Mutating a minibinder against a nuclear transport factor 2 family protein

The target was a nuclear transport factor 2 family protein from Hyphomicrobiales.

Target sequence: MTQPSSLAEAVRRYYRAYETKDREEIEALLTPDFRFSSPLDDRIDRATYFAKCWPNSERTRSFDIKRLWERDGEVFVHYELTPISGDSFQNAELLIGDSNRIREVFVFFGRGRGTVGDNATTGGPAAAIA

Starting binder: MSDEEAEELEREMDRLMRIIVRYRRGPRSPEDNGSIFFAILERLPGLMERVRRAARREARAGRRPDSRLVRRLQELQEAFIELLEELE

In silico complex, binder last:
Amino acid sequence: MTQPSSLAEAVRRYYRAYETKDREEIEALLTPDFRFSSPLDDRIDRATYFAKCWPNSERTRSFDIKRLWERDGEVFVHYELTPISGDSFQNAELLIGDSNRIREVFVFFGRGRGTVGDNATTGGPAAAIA
Amino acid sequence: MSDEEAEELEREMDRLMRIIVRYRRGPRSPEDNGSIFFAILERLPGLMERVRRAARREARAGRRPDSRLVRRLQELQEAFIELLEELE
């Protein structure tokens, strides 16, 4: 796996890894001290993230990145997630970089209903789980 | 959680809510959009962490977390996501 040439590249590859179910790729994109936060989780560590959050990749069809802004080693993303089964929903995340790898992810919208229906999962790399 | 800590968190959430409301009601330019989003992004993740840490402290002490703070944080996050959806 090649080192990303920018944080924006690392972030786009992060979501693509969920689409392709490529754990080796996402592990290379995260720092060893990676933390994940959401309305429901408080800075869970890398091992817990892969135990609790990464399995959502099995239910992820695609991410449609609506907006991506980068400033000072941080990337804001607004996306629509289409699960393999169920309705699409939108979310937003802040990703903090370190040497073009991702050190921390904050998910803004919590687990539960998205904007699209009761059977939607809040899964995906950026979605929080309770 | 102390009353002072809870009041500080509520004030910061109210500040962010006012930023979102002003942004939705006012004229918008490309420069303003970026600045407003990053102003929210500078503060919202920290608020999430502080509320969760406070809830963990209460749970460790055998007390229930202040559900009002958690609910208000959820309302703020919902307002932010609704704003983003309006830009679509």
């Amino acid at each position: 796996m090649t080192q990303p040439s920018s944080l924006a590249e690392a972030v786009r590859r992060y979501y693509r890894a969920y689409e392709t179910k490529d754990r080796e790729e996402i592990e290379a994109l995260l720092t060893p001290d990676f933390r994940f936060s959401s309305p429901l989780d408080d800075r869970i560590d890398r091992a817990t993230y892969f135990a609790k959050c990464w399995p959502n990749s099995e239910r992820t069809r695609s991410f449609d990145i609506k907006r991506l802004w980068e400033r000072d080693g941080e990337v804001f993303v607004h996306y629509e997630l289409t699960p393999i089964s169920g309705d699409s929903f939108q979310n937003a995340e802040l990703l903090i970089g370190d040497s073009n790898r991702i050190r921390e992810v904050f998910v803004f919208f919590g687990r539960g209903r998205g904007t699209v229906g009761d059977n939607a999962t809040t899964g995906g790399p950026a979605a929080a789980i309770a | 959680m102390s009353d002072e800590e809870a009041e500080e968190l509520e004030r910061e959430m109210d500040r962010l809510m006012r930023i979102i409301v002003r942004y939705r009601r006012g004229p918008r330019s490309p420069e303003d959009n970026g600045s407003i989003f990053f102003a929210i992004l500078e503060r919202l993740p920290g608020l999430m962490e502080r509320v969760r840490r406070a809830a963990r402290r209460e749970a460790r002490a055998g007390r229930r977390p202040d559900s009002r703070l958690v609910r208000r944080l959820q309302e703020l996050q919902e307002a932010f996501i609704e704003l983003l959806e309006e830009l679509e």

Every structure and effect described here was computed from a model's prediction of the interface, and none was measured.

Round 1 changed the binder's arginine 52 to histidine, and predicted affinity increased. The starting design could not be placed reliably on the target. With the mutation, His52 in the binder's second helix lay against target Pro39 and hydrogen bonded to the backbone of Ser38 and Pro39. A compact ring capable of hydrogen bonding may suit this target loop better than a long, charged arginine. The mutant became the working design.

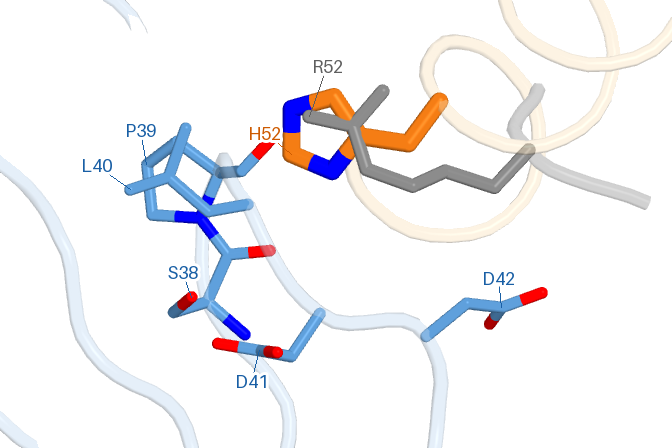
Arginine 52 to histidine beside target Ser38 through Asp42, with the old side chain in gray, the new one in orange and target residues in blue. These views use one predicted model apiece and draw its polar contacts as dashes; the text follows the consensus of the predictions, so the two can differ.

In round 2, methionine 48 to threonine was computed to be strongly unfavorable. Met48, a turn away from His52 in helix 2, had rested against target Ser37, Ser38, Phe106 and Phe108. With threonine, the binder's placement became uncertain again. A short, polar side chain probably could not span the distance to that partly aromatic surface. The working design kept Met48.

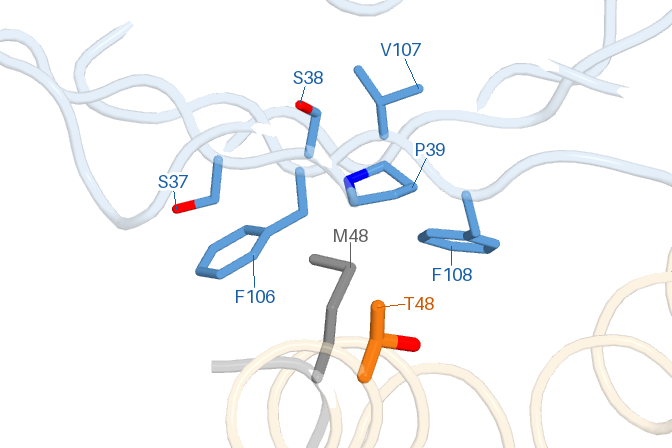
Methionine 48 to threonine, with target Ser37, Ser38, Phe106 and Phe108.

Round 3 tried methionine 48 to phenylalanine, and computed binding went down. In place of methionine's contacts with the target serines and phenylalanines, there was no dependable binding arrangement. Phenylalanine is large and nonpolar, so hydrophobicity alone seemed insufficient here, and methionine's ability to bend may have mattered. The mutation was dropped.

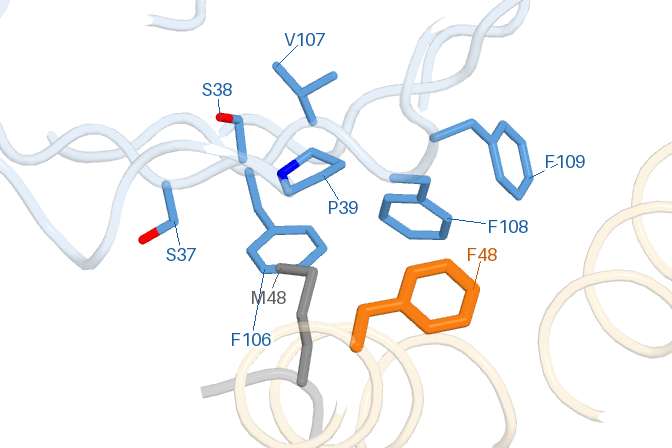
Methionine 48 to phenylalanine, near target Ser37 through Pro39 and Phe106 through Phe109.

Glutamine 77 to glutamate, in round 4, made a much better predicted binder. In helix 3, both the old and new side chains touched target Phe108 and hydrogen bonded to the backbone of Phe109, so the local contacts did not explain the gain. Nearby, however, binder Gln74 acquired hydrogen bonds to the backbone of target Gly114 and Val116. A carboxylate is a strong acceptor for a backbone NH, and it may have seated the helix more firmly along this stretch. Glu77 joined His52 in the working design.

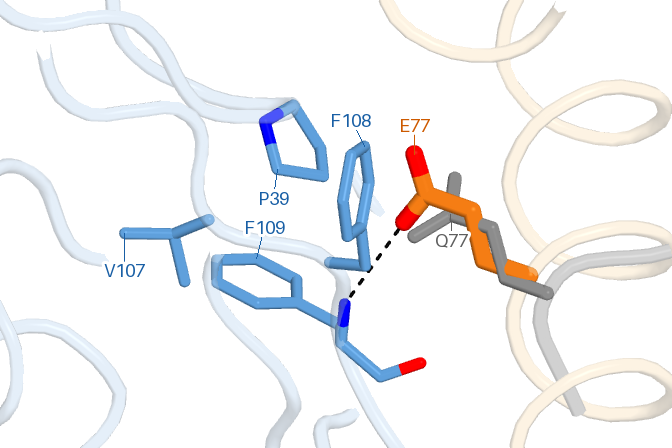
Glutamine 77 to glutamate, with target Phe108 and Phe109.

Round 5 shortened isoleucine 81 to valine, leaving predicted affinity about the same. From helix 3, Ile81 had contacted target Asn91, Ala92, Phe108, Phe109 and Gly110. Valine retained Asn91 and Gly110, gave up the others and picked up Gln90, while binder Gln74 settled against target Val116. The new contacts may have offset the loss of a methyl group. Ile81 stayed.

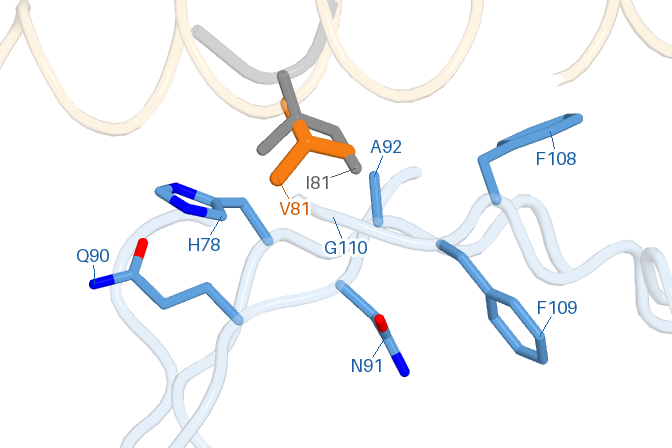
Isoleucine 81 to valine, among target Gln90 through Ala92 and Phe108 through Gly110.

In round 6, methionine 48 to histidine was predicted to be severely damaging. Met48 had been touching target Ser37, Ser38 and Phe108, whereas the histidine mutant had no convincing position on the target. Histidine is both rigid and polar, so the result fitted the idea that this site favored a pliable, nonpolar chain. The working design was unchanged.

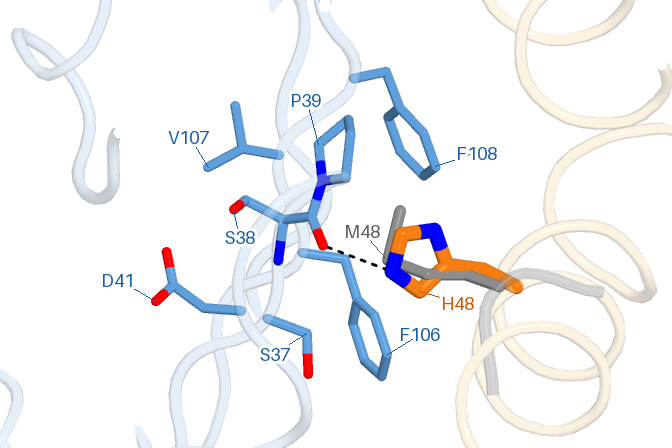
Methionine 48 to histidine, with target Ser37, Ser38, Pro39 and Phe108.

Round 7 changed glycine 34 to glutamine, and computed binding went up. Gly34 in helix 2 had made no lasting contact, but glutamine lay against target Trp69. Binder Asn33 also reached Trp69, and binder Phe38 and Glu49 met target Phe76 and Phe106, respectively, although the hydrogen bond from binder Gln74 to target Gly114 disappeared. Glutamine can cover part of an indole ring and favors a helix more than glycine does, and either property could have helped. Gln34 was carried forward.

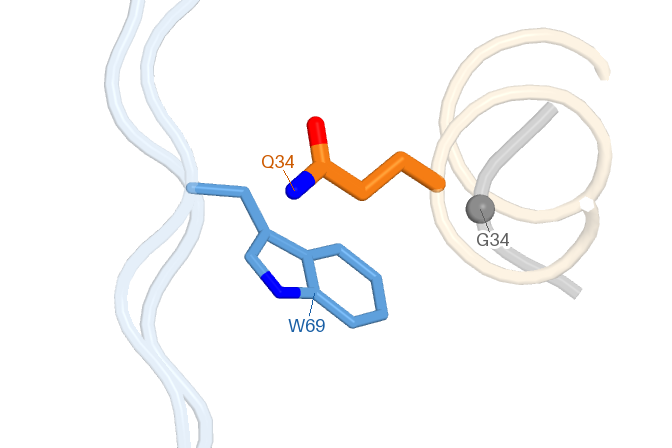
Glycine 34 to glutamine beside target Trp69, with the old binder laid onto the new pose.

With leucine 84 to valine in round 8, predicted affinity decreased sharply. Leu84, late in helix 3, had nestled against target Phe76 and His78 and made a backbone hydrogen bond to Arg67. Valine kept the ring contacts but lost that bond. Contacts shifted elsewhere too: binder Glu49 gained a salt bridge to target Arg43, for example, while binder Met48 left target Ser37 and binder His52 lost its bond to target Ser38. The shorter, branched side chain may have altered how the whole binder sat. Leu84 was retained.

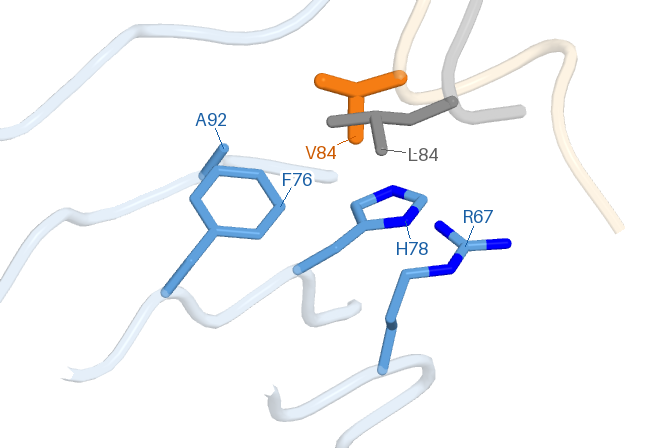
Leucine 84 to valine, with target Arg67, Phe76, His78 and Ala92.

Round 9 took leucine 44 to phenylalanine and produced a far poorer predicted binder. Either residue at this helix 2 position touched target Phe108. Some contacts appeared elsewhere, including binder Met48 with target Phe106, but the salt bridge from binder Glu42 to target Arg71 broke, and binder Asn33 and His52 drew away from target Trp69 and Asp42, respectively. The bulkier ring found no new partner and perhaps disturbed the fit along the helix. It was not adopted.

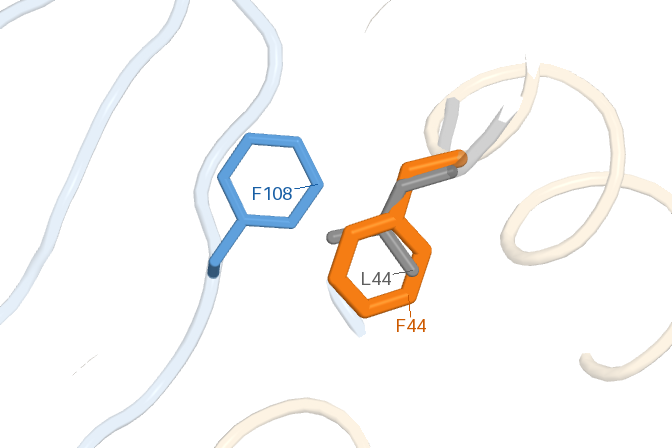
Leucine 44 to phenylalanine, next to target Phe108.

In round 10, glutamine 34 to asparagine was computed to be unfavorable. Asparagine carries the same amide on a chain one carbon shorter, and it did not maintain glutamine's contact with target Trp69. Binder Asn33, Phe38 and Leu41 also lost contacts, despite gains at His52 and Glu78. Together with the glycine result, this suggested a need for reach, though asparagine is also a weaker helix former. The working design kept Gln34.

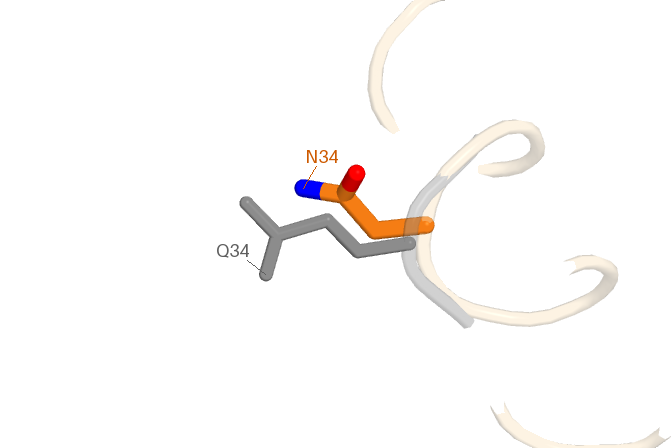
Glutamine 34 to asparagine, with the old binder laid onto the new pose and no target residue near enough to draw.

Arginine 56 to lysine, in round 11, was predicted to be tolerated, with essentially no change. Arg56 in helix 2 had formed a salt bridge with target Asp42. Lysine preserved the bridge and also leaned against that aspartate, while binder Glu49 paired with target Arg43. Either positive side chain apparently served beside this acidic loop, and Arg56 remained.

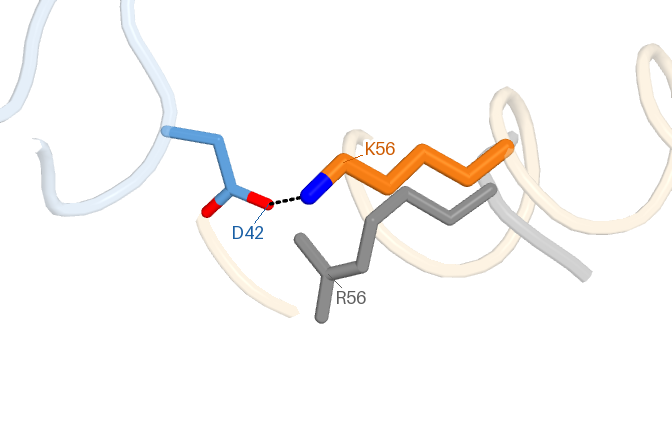
Arginine 56 to lysine, opposite target Asp42.

Round 12 changed glutamate 78 to aspartate, and predicted affinity decreased. Glu78 in helix 3 had lain along target Arg111. Aspartate did so too and added a hydrogen bond to that residue's backbone, but neighboring binder Glu77 lost its contact with target Phe108 and its bond to Phe109. The shorter side chain may have gained its new bond at the expense of a more valuable one next door. Glu78 stayed in place.

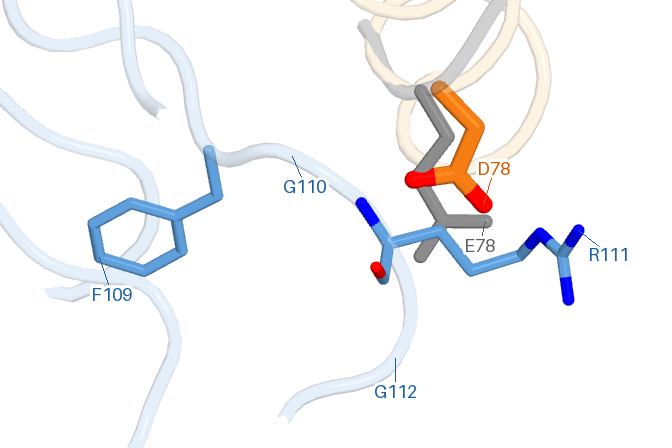
Glutamate 78 to aspartate, alongside target Phe109 through Gly112.

In round 13, phenylalanine 38 to isoleucine sent computed binding down steeply. Phe38 in helix 2 had sat among target Trp69, Arg71 and Phe76, and without it the complex could not be modelled with confidence. A broad, flat ring suits aromatic neighbors and the long side chain of an arginine. Isoleucine, though hydrophobic, probably could not fill the same space. The mutation was discarded.

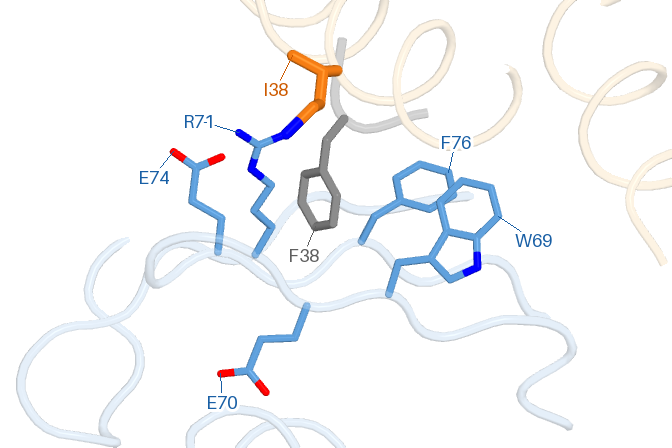
Phenylalanine 38 to isoleucine, with target Trp69, Arg71 and Phe76.

Round 14 tested leucine 84 to phenylalanine, which was computed to be highly unfavorable. The ring preserved leucine's contacts with target Phe76 and His78 and the backbone bond to Arg67, and it also pressed against Arg67. The only contact lost was between binder Asn33 and target Trp69, which hardly explained so large a drop. Since valine had also fared badly, the site may have been particular about size and shape. Leu84 was kept again.

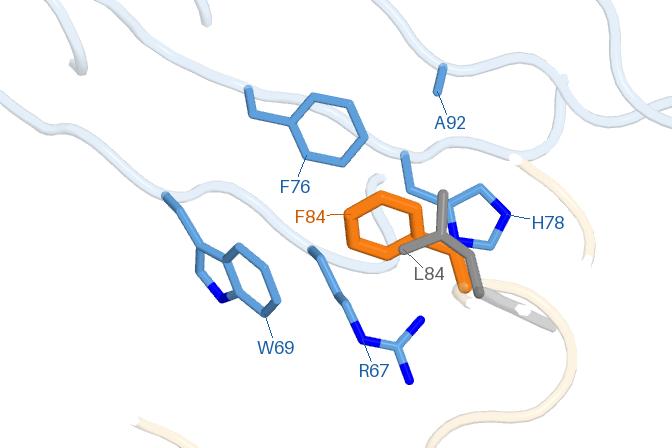
Leucine 84 to phenylalanine, near target Arg67, Trp69, Phe76 and His78.

Glutamate 42 to arginine, in round 15, was predicted to be very damaging. Glu42 in helix 2 had made a salt bridge with target Arg71, and the mutation put a positive charge next to that same arginine. Arg42 did find a new partner in target Asp72, while binder Glu49 lost touch with target Phe106. Turning attraction into repulsion at Arg71 probably outweighed the new bridge. The working design retained Glu42.

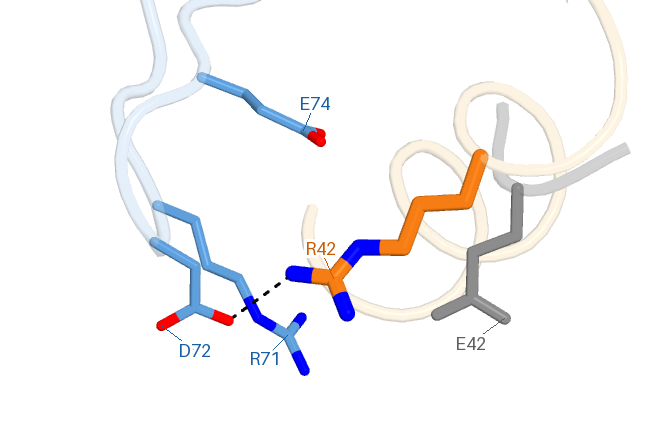
Glutamate 42 to arginine, with target Arg71, Asp72 and Glu74.

Round 16 changed proline 45 to alanine, which was predicted to be advantageous. Pro45 had touched target Phe106 and Phe108, whereas alanine touched only Phe106. Farther along helix 2, binder Phe37 gained target Phe76 and binder Phe38 gained target Glu70 and Glu74, although binder Asn33 and Leu87 lost contacts. Proline lacks the backbone NH that a regular helix uses, so alanine may have let the helix relax and seat its aromatic residues better. Ala45 entered the working design.

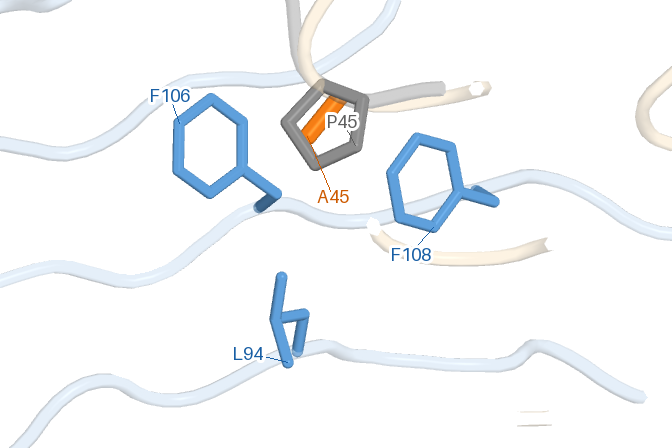
Proline 45 to alanine, with target Leu94, Phe106 and Phe108.

Round 17 repeated methionine 48 to threonine on this updated design, and predicted affinity decreased greatly. Met48 had contacted target Ser37, Ser38, Pro39 and Phe108, but threonine only grazed Ser38 and Phe108. Binder Gln74 also lost its hydrogen bonds to target Gly114 and Val116. This supported the earlier inference that threonine was too short, and suggested that the effect spread to helix 3. Met48 stayed.

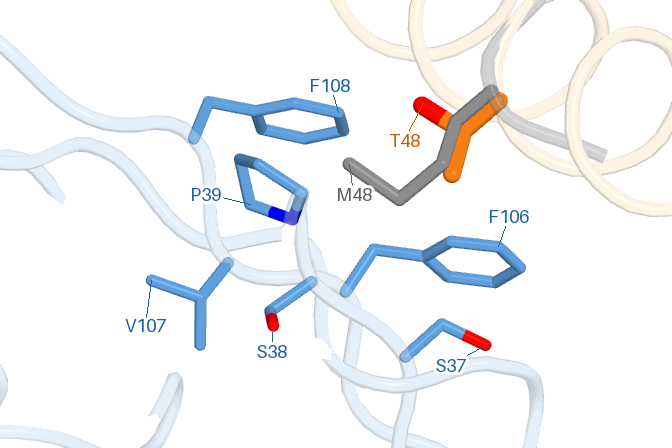
Methionine 48 to threonine, beside target Ser37, Ser38, Pro39 and Phe108.

In round 18, glutamate 82 to aspartate was computed to be neutral. Both acids formed a salt bridge from helix 3 to target Arg111, and aspartate also rested against it. The arginine's flexible side chain could presumably accommodate a shorter partner of the same charge. Glu82 was left in the working design.

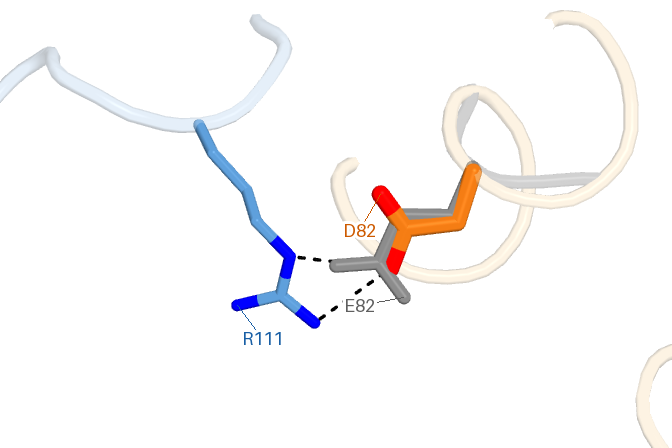
Glutamate 82 to aspartate, opposite target Arg111.

Round 19 changed glutamate 85 to isoleucine, and computed binding held roughly level. Near the end of helix 3, either side chain touched target Gln90. Binder His52 traded a hydrogen bond to the backbone of target Asp41 for one to Asp42, and binder Glu82 lost its bridge to target Arg111. Charge at position 85 seemed to matter little, and the mutation was not kept.

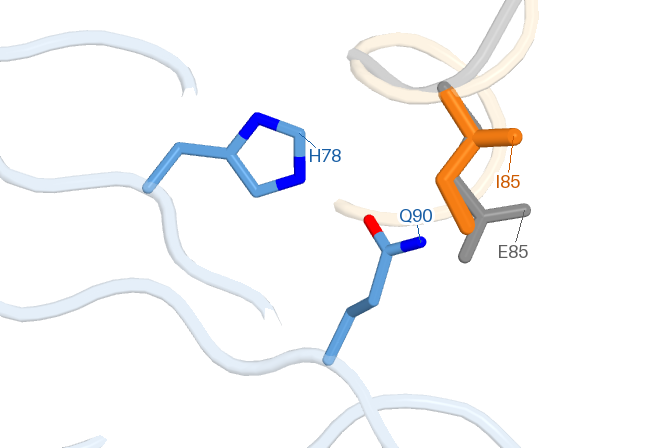
Glutamate 85 to isoleucine, with target His78 and Gln90.

The best design overall combined arginine 52 to histidine, glutamine 77 to glutamate, glycine 34 to glutamine and proline 45 to alanine. It was a far better predicted binder than the start, with a confidently modelled interface.

Final binder: MSDEEAEELEREMDRLMRIIVRYRRGPRSPEDNQSIFFAILERLAGLMERVHRAARREARAGRRPDSRLVRRLQELEEAFIELLEELE

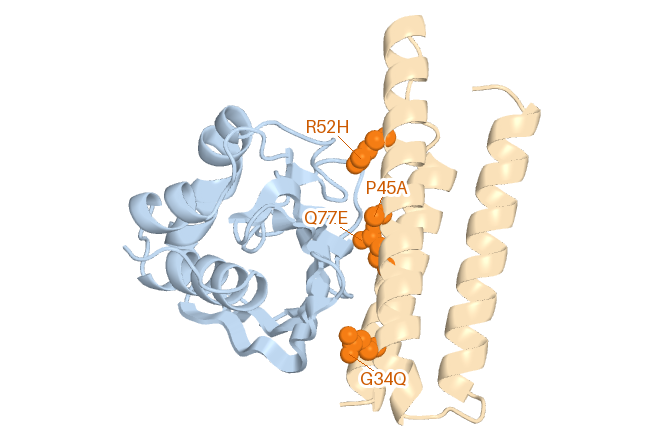
The final complex, with the target in pale blue, the binder in pale orange and the side chains that differ from the start as orange spheres.

The predictions favored a binder that laid helices 2 and 3 across the aromatic residues of the target's strands, with closely fitted side chains. In helix 2, that meant a glutamine at 34 long enough to reach target Trp69, an aromatic ring at 38 among target Trp69, Arg71 and Phe76, alanine over proline at 45, and leucine at 44 and flexible methionine at 48 against target Phe108. In helix 3, it meant leucine at 84 against target Phe76 and His78, with either isoleucine or valine at 81.

Around that core, the predictions favored hydrogen bonds to the target backbone, made by binder His52 near target Ser38, binder Glu77 at target Phe109, and binder Gln74 at target Gly114 and Val116. They also preferred glutamate at 42 opposite target Arg71, and glutamate over aspartate at 78. Binder position 56 accepted either arginine or lysine, 82 either acid, and 85 even isoleucine. The changes they disfavored most were threonine or histidine at 48, isoleucine in place of the ring at 38, phenylalanine at 44 or 84, valine at 84, and a positive charge facing target Arg71.